Redesigning a nanobody against high mobility group protein B2

The target is high mobility group protein B2 from Folsomia candida: MGKNTDPDAPKRPLSAFFLFSGEMRPKIRKENPGLSLGEMGKELGKRWASIDAASKKKYEKTAAAAKLEYQEKMAKYKGTKSSPAKGRRKIE

The starting binder is a nanobody of 112 residues: EVQLVESGGGLVQAGGSLRLSCVASGINVDNYGLAWYRQPPGNERDWVATIVGSHTLYADSVKGRFTVSRDNAKNTLYLQMNSLEPEDTATYYCWDYYDDIWGQGTLVTVSS

Modelled complex:
Amino acid sequence: MGKNTDPDAPKRPLSAFFLFSGEMRPKIRKENPGLSLGEMGKELGKRWASIDAASKKKYEKTAAAAKLEYQEKMAKYKGTKSSPAKGRRKIE
Amino acid sequence: EVQLVESGGGLVQAGGSLRLSCVASGINVDNYGLAWYRQPPGNERDWVATIVGSHTLYADSVKGRFTVSRDNAKNTLYLQMNSLEPEDTATYYCWDYYDDIWGQGTLVTVSS
């Protein structure tokens, strides 16, 4: 399912870290405008490792709920795309 | 190709409201993690809100005033902005977490 170009196909859920990164990246760039891509990644990882428990739980809860929704959407999507078994075993 | 097009910006007095639109193509807004950012004049872009699935996250500065929603039939993400303050003046962008695609932005100016 990772090669599906159908725009209606469910997308894999964003991780808690990835959600955090979306919020944090512009703040880090404001503090350090010339940061390279690799330096940005290291800084994001550092801040994630030191994040307070309440903030971390916020991202984790959101990511977990999105994962459950993805699983439900994917099951419905696959149900409309599944290959029916045509070759039932014949007794005759 | 993925495209995001923002609209609905304009001049509004403090205390007023605006609704911004982000029309998407090449993706399904219902299936995506999408976000609103804003760039105040002379400043870096700031995160405003994220929607993923049926869940939303908001920056503290906009909680209770801004609401993100979707219209799946129009493939559009909305940002309803209420109780606007001069500090909300910025160019607003929608952003696609998966493809790292930005729209061109829509300017909101809040006058006192």

The site combines a target loop, from Pro7 to Leu14, with helical surfaces from Leu19 to Lys30 and from Lys58 to Lys73. At the start, the binder's CDR1 reaches the loop and target Lys73, CDR2 lies along the later helical stretch, and CDR3 sits around target Leu14. Framework residues cover the earlier helical stretch. Numbering is sequential along each chain and follows no antibody scheme.

All structures here are computed rather than measured, as is every verdict on whether a change strengthens, weakens or preserves binding. A script chooses the changes and applies them to the working design, the best one found so far.

1. Our model estimates that G26Y+Y32M+V52I greatly diminishes binding. In the starting binder, Tyr32 rests against target Lys11, Val52 grazes target Leu19, Thr62 and Ala66, and Gly26 has no lasting contact. The variant cannot be placed reliably on the target, so its new contacts are unknown and no single change can take the blame.

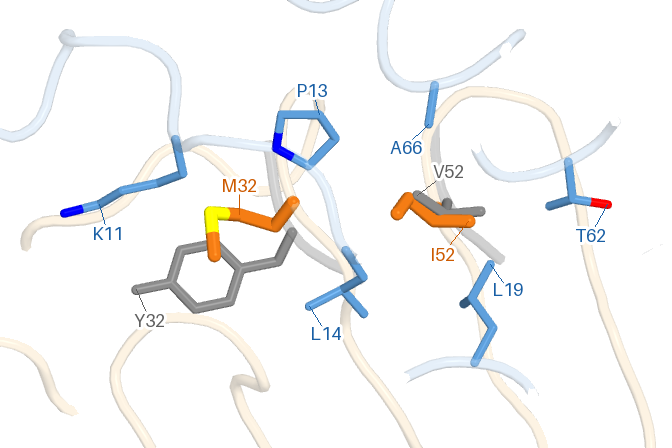
V52I and Y32M near target Lys11, Leu14, Leu19 and Thr62, with old side chains in gray, new ones in orange and target residues in blue. The close-ups each come from a single predicted structure, whose polar contacts are dashed; the text counts only contacts that most of the models share.

2. T50I+G53Y+Y97F is worth a look, because it leaves predicted binding about where it was. The binder's new Ile50 settles against target Leu19, while its Tyr53 meets target Glu69, Tyr70 and Lys73 and hydrogen-bonds to the Lys11 backbone. Binder Phe97 keeps target Leu14 but gives up the tyrosine's contacts with Phe18 and Gly22. Gains and losses here and elsewhere may cancel, and the changes are not kept.

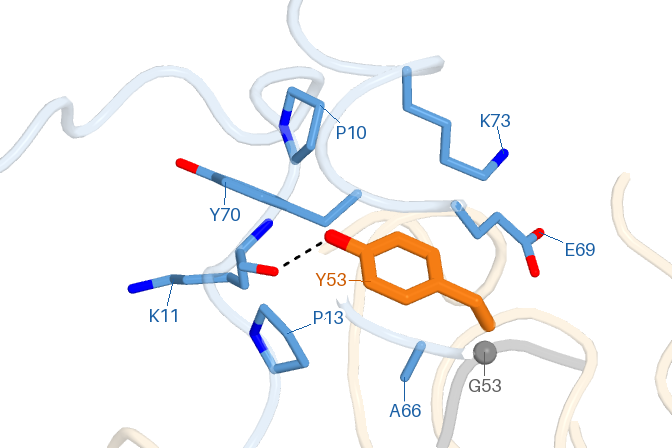
G53Y beside target Lys11, Glu69, Tyr70 and Lys73.

3. With Y32W+H55Q+Y97K installed, the nanobody is predicted to be a far inferior binder. All three replaced residues touch the target: Tyr32 at Lys11, His55 at Ala65 and Glu69, and Tyr97 at Leu14, Phe18 and Gly22. A charged lysine may suit that last, nonpolar patch poorly, though there is no dependable structure to check.

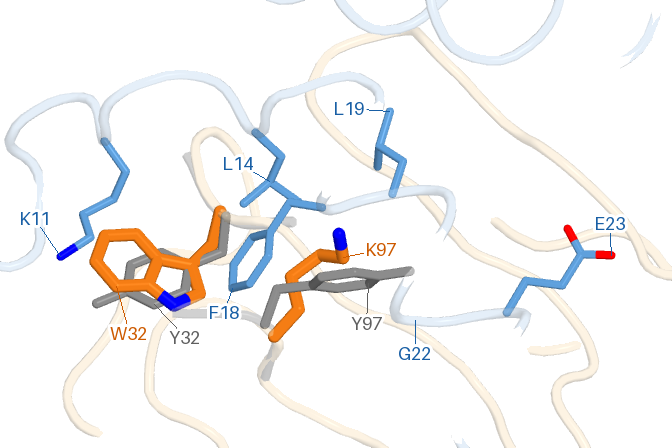
Y97K and Y32W laid onto the earlier design's pose, near target Lys11, Leu14, Phe18 and Gly22.

4. The binder carrying L57I underperforms the working design in predicted binding. Its original Leu57 nestles against target Lys58, Tyr59 and Thr62. Isoleucine is just as greasy but branches closer to the backbone, which may fit less well in this version of the interface. Where it would sit remains uncertain.

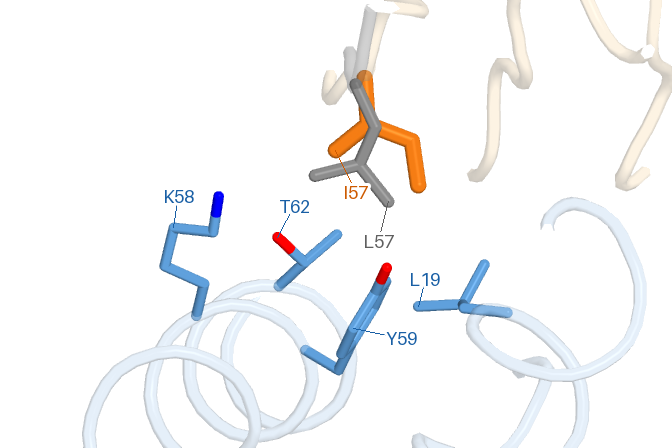
L57I among target Leu19, Lys58, Tyr59 and Thr62.

5. Under N28D+G33P+Y97S, computed affinity moves sharply downward, and no clear binding arrangement emerges. Binder Asn28 only brushes target Pro7 and Asp8, as binder Gly33 does target Leu14. Each change has a plausible cost: aspartate brings like charges together, proline restricts the backbone, and serine cannot cover the surface that tyrosine does.

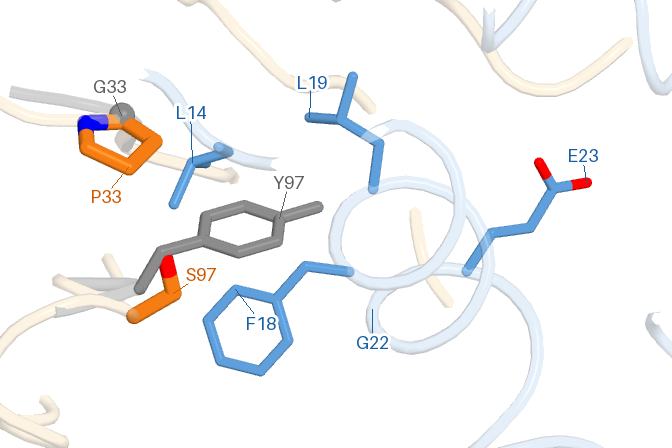
Y97S and G33P overlaid on the earlier design's pose, with target Leu14, Phe18, Leu19 and Gly22.

6. Once H55V is in the sequence, affinity is expected to be lower. Binder His55 leans on target Ala65 and forms a hydrogen bond with Glu69. Valine's side chain is shorter and cannot make that bond, which may explain the loss, although the modelled complex is too uncertain to confirm it.

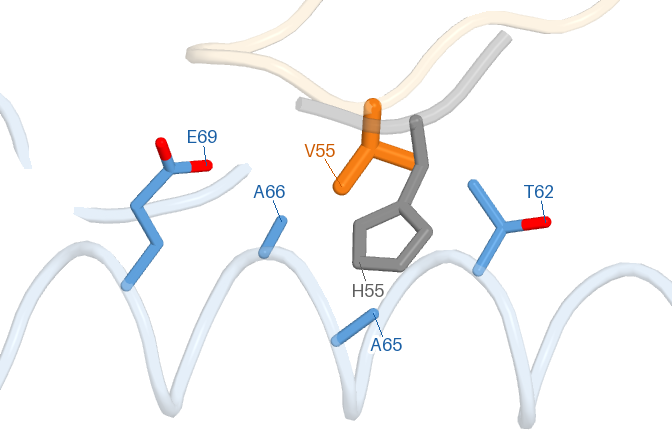
H55V next to target Thr62, Ala65, Ala66 and Glu69.

7. The model estimates that N31V weakens binding. Binder Asn31 hydrogen-bonds to the backbone of target Asp8, and the valine variant finds no convincing placement. Exposed loop backbone offers polar partners, so an amide probably serves better here than a hydrocarbon.

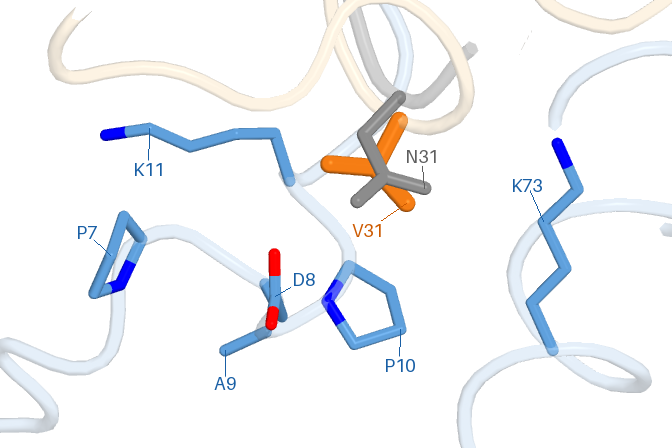
N31V beside target residues Pro7 to Lys11 and Lys73.

8. D30L+G53A+L57M deserves a look, because it severely impairs predicted binding. It removes the salt bridge from binder Asp30 to target Lys73, adds a methyl group near target Glu69, and puts a more flexible chain in place of binder Leu57. With no trustworthy structure for the variant, these effects cannot be separated.

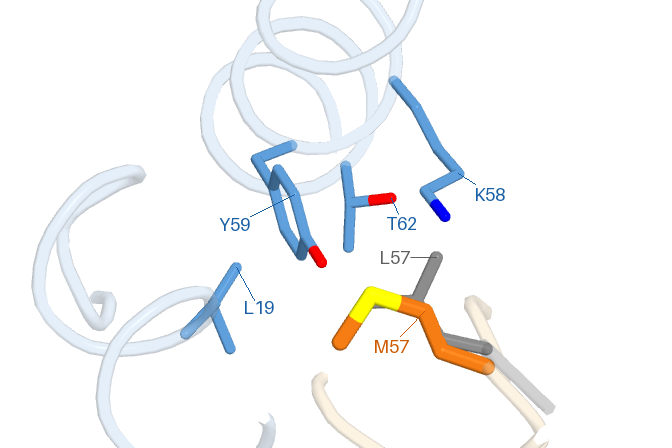
L57M with target Leu19, Lys58, Tyr59 and Thr62.

9. With S54R+Y97S+Y98R in place, the nanobody is expected to prove a much poorer binder. Its Ser54 hydrogen-bonds to target Glu69, both its tyrosines cover target Leu14, and its Tyr98 also bonds to the target's Arg12 backbone. The new contacts are unresolved, but losing both rings plausibly strips away much of the packing by CDR3.

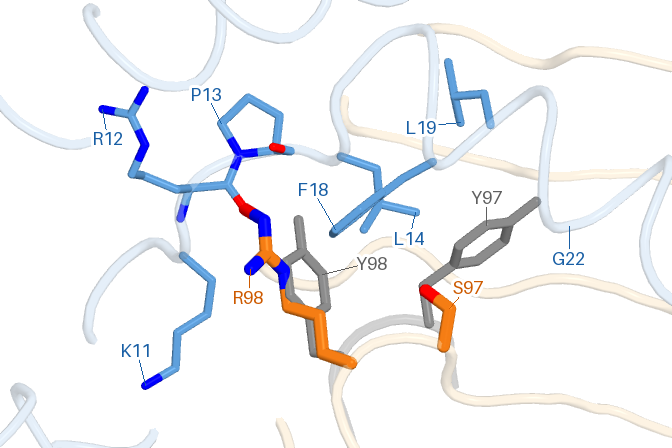
Y98R and Y97S near target Lys11, Arg12, Leu14 and Phe18.

10. The design carrying Y97E falls far behind the working design in modelled binding. This time binder Tyr97 is the only residue replaced. Although the variant has no reliable placement, the likely problem is a carboxylate facing target Leu14, Phe18 and Gly22, which offer little to compensate for burying a charge.

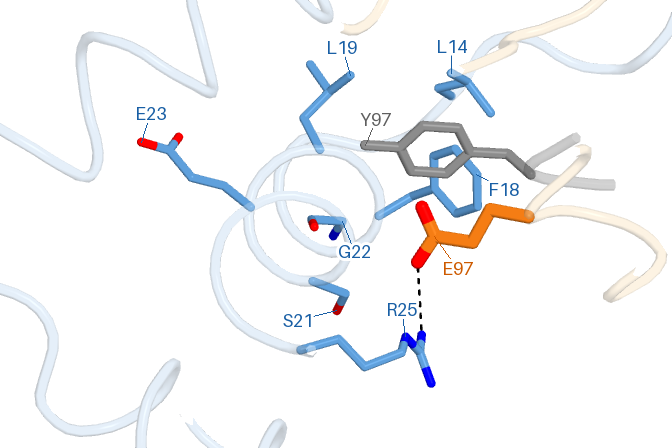
Y97E facing target Leu14, Phe18, Gly22, Glu23 and Arg25.

11. Under N28G, predicted affinity drops steeply. Binder Asn28 makes only glancing contact with target Pro7 and Asp8, and the variant's position is uncertain, so contacts do not explain a loss this large. Glycine might loosen CDR1 and unsettle the neighboring residues.

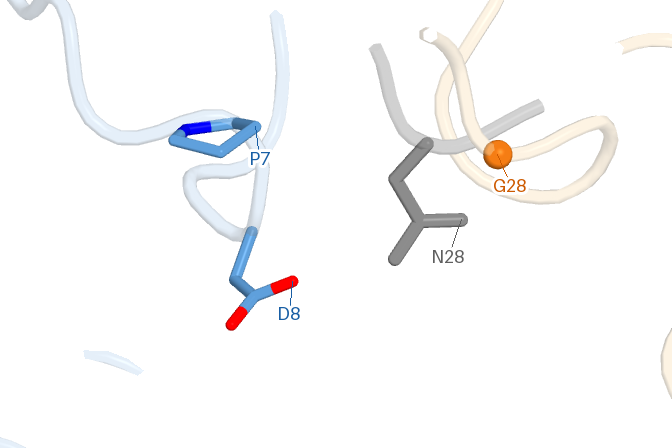
N28G near target Pro7 and Asp8.

12. Once S54R+L57G+Y97K is in the sequence, computed affinity is much lower. The binder loses the serine that bonds to target Glu69, the leucine against target Lys58, Tyr59 and Thr62, and the tyrosine over target Leu14 and Phe18. No credible complex results, and any of these losses could contribute.

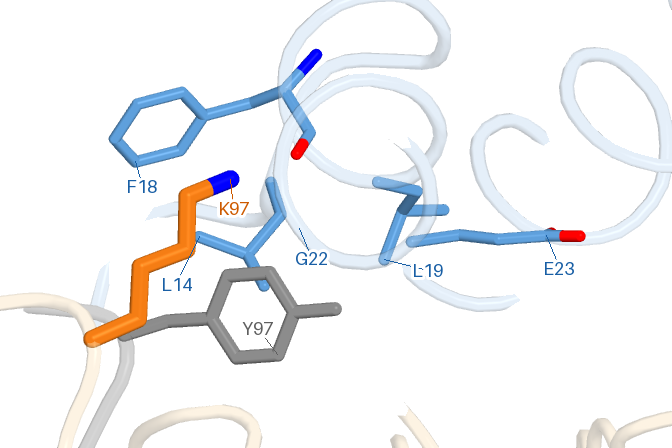
Y97K laid onto the earlier design's pose, beside target Leu14, Phe18, Gly22 and Glu23.

13. Our model estimates that L57F greatly reduces binding. Binder Leu57 fits against target Lys58, Tyr59 and Thor62, whereas the phenylalanine variant cannot be positioned with confidence. A broad, rigid ring may be too bulky here, suggesting that shape matters as well as hydrophobicity.

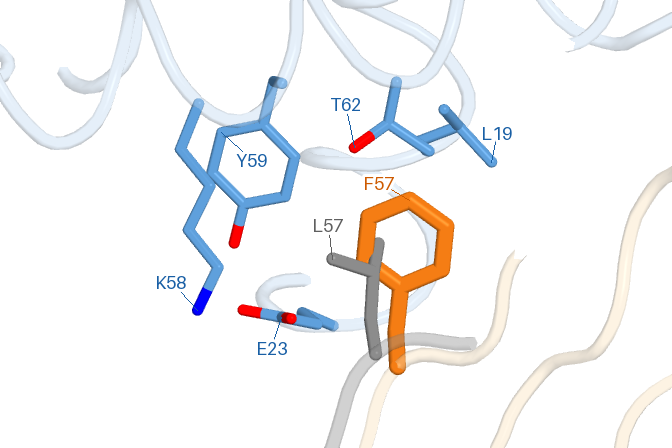
L57F among target Leu19, Glu23, Lys58, Tyr59 and Thor62.

14. G26Y merits a look, because it impairs predicted binding. Binder Gly26 has no stable contact to lose, and the variant gives no dependable structure, so the interface offers no explanation. An effect on the shape of CDR1 is possible. The starting sequence remains the working design.

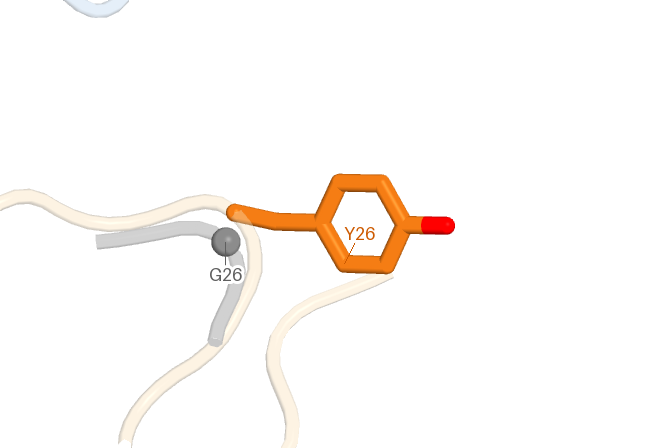
G26Y, with no target residue close enough to be drawn.

15. With W95K installed, the nanobody is predicted to be a superior binder. Neither tryptophan nor lysine at this CDR3 position touches the target consistently. Elsewhere, binder Tyr32 gains a hydrogen bond to target Lys11, while binder His55 loses its bond to target Glu69. That trade does not clearly explain the gain, which may be indirect. W95K is carried forward.

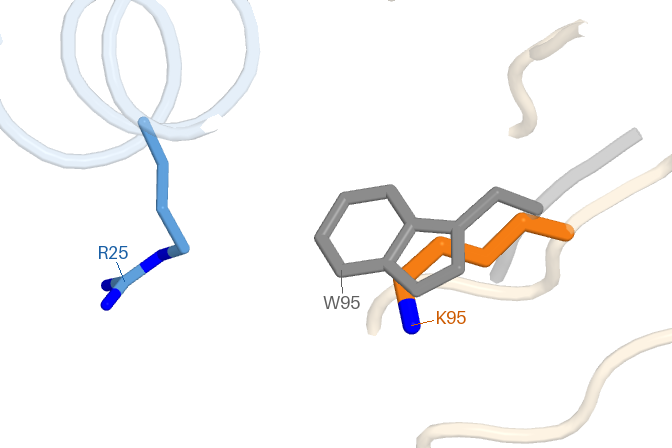
W95K with target Arg25.

16. The binder carrying G26R+G53L+L57I outperforms the working design in predicted binding. Where binder Gly53 only skims target Glu69, leucine lies against Glu69, Tyr70 and Lys73. Binder Ile57 keeps target Lys58 and Tyr59 and trades Leu19 for Thr62, while binder Arg26 finds no steady partner. The His55 bond to target Glu69 returns, binder Asn31 picks up target Pro10, and the Tyr32 bond to target Lys11 goes. Since L57I alone was unfavorable earlier, the added packing at binder position 53 is a plausible cause, though it is not isolated. All three changes join the working design.

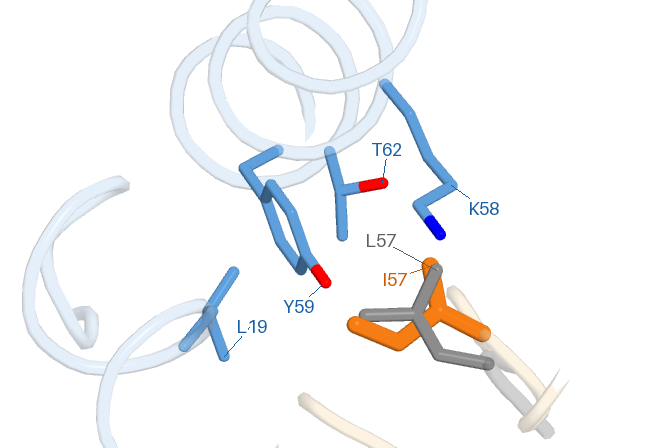
L57I beside target Leu19, Lys58, Tyr59 and Thr62.

17. Under Y98P, modelled affinity moves far downward. Binder Tyr98 lies across target Lys11, Arg12 and Leu14 and hydrogen-bonds to the Arg12 backbone. Proline retains only the Lys11 contact and may also bend CDR3. New hydrogen bonds from CDR1 to target Pro7 and Lys11 apparently fail to compensate, and the tyrosine stays.

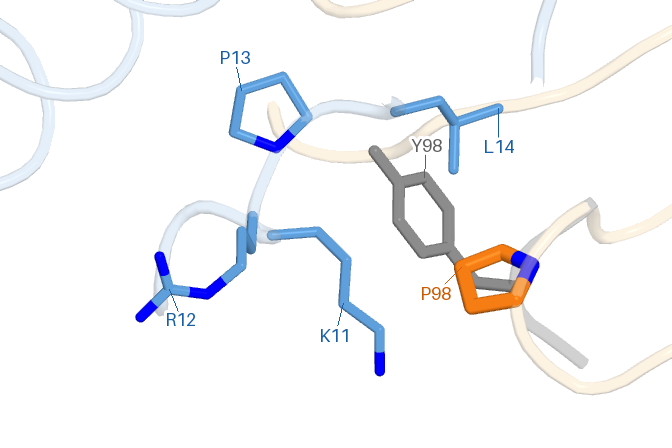
Y98P against target Lys11, Arg12, Pro13 and Leu14.

18. Once I57L+Y97V+D99E is in the sequence, affinity is expected to be higher. Restored binder Leu57 reaches target Leu19 as well as Lys58, Tyr59 and Thr62. Binder Val97 keeps target Leu14 but lets go of Phe18, so a ring is apparently dispensable there. Binder position 99 has no regular contact before or after. The leucine's fit may drive the gain, but the changes arrive together, and all are kept.

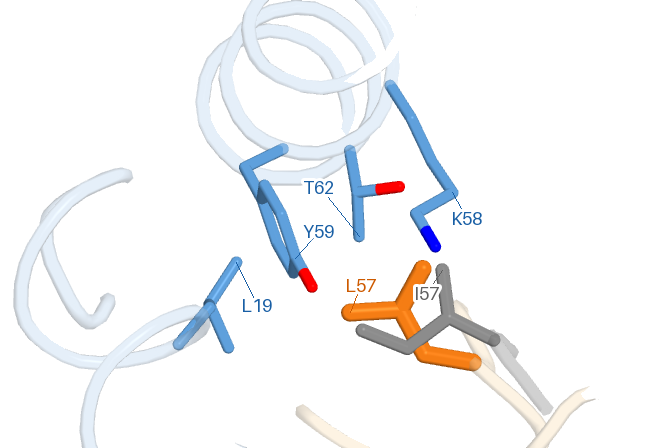
I57L among target Leu19, Lys58, Tyr59 and Thr62.

19. The model estimates that Y98F diminishes binding. Phenylalanine still covers target Lys11 and Leu14, but without the hydroxyl it loses the hydrogen bond to the Arg12 backbone. The backbone bond between binder Asp30 and target Lys73 also disappears. This suggests that the hydroxyl contributes beyond the ring's packing, and the change is dropped.

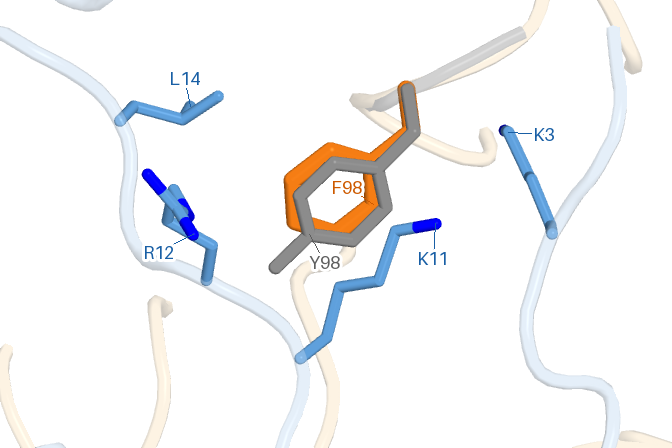
Y98F near target Lys3, Lys11, Arg12 and Leu14.

The best overall is design 18, which differs from the start by G26R+G53L+W95K+Y97V+D99E. It is predicted to bind far better than the starting nanobody, and its interface is modelled with confidence.

Its sequence is: EVQLVESGGGLVQAGGSLRLSCVASRINVDNYGLAWYRQPPGNERDWVATIVLSHTLYADSVKGRFTVSRDNAKNTLYLQMNSLEPEDTATYYCKDVYEDIWGQGTLVTVSS

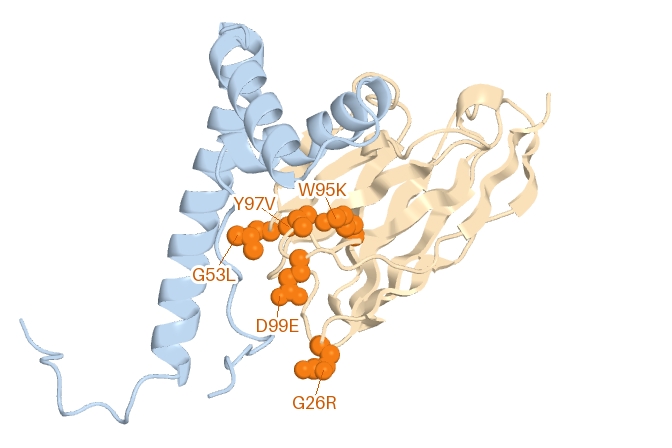
The whole final complex, with the target in pale blue, the binder in pale orange and the side chains that differ from the start as orange spheres.

So what does this target want from a binder? Along the target's loop, the predictions favor side chains that hydrogen-bond to exposed backbone. Binder Tyr98 is the clearest case, with its ring on target Lys11 and Leu14 and its hydroxyl at the Arg12 backbone. Binder Asn28 and Asn31 both bond to target Pro7 and Asp8 in the final complex, and the single replacements tried at each lower predicted binding.

Along the helices, the predictions favor well-fitted nonpolar groups beside polar ones. That means leucine at binder position 57, against target Leu19, Lys58, Tyr59 and Thor62, with binder Ser54 and His55 bonding to target Glu69. Leucine at binder position 53 and a hydrophobic residue at 97, where valine can suffice, also look suitable, though both final residues arrived with other changes. Lysine is favored over tryptophan at binder position 95 for reasons the contacts leave open. The binder's framework Tyr37, Glu44 and Trp47 cover the target from Gly22 to Lys30, but are never varied.

The predictions argue against glutamate at binder position 97, phenylalanine at 57, valine at 31 or 55, glycine at 28, tyrosine at 26, and giving up the ring or hydroxyl of Tyr98. Lysine and serine at binder position 97 are also suspect, although they appear only in combinations.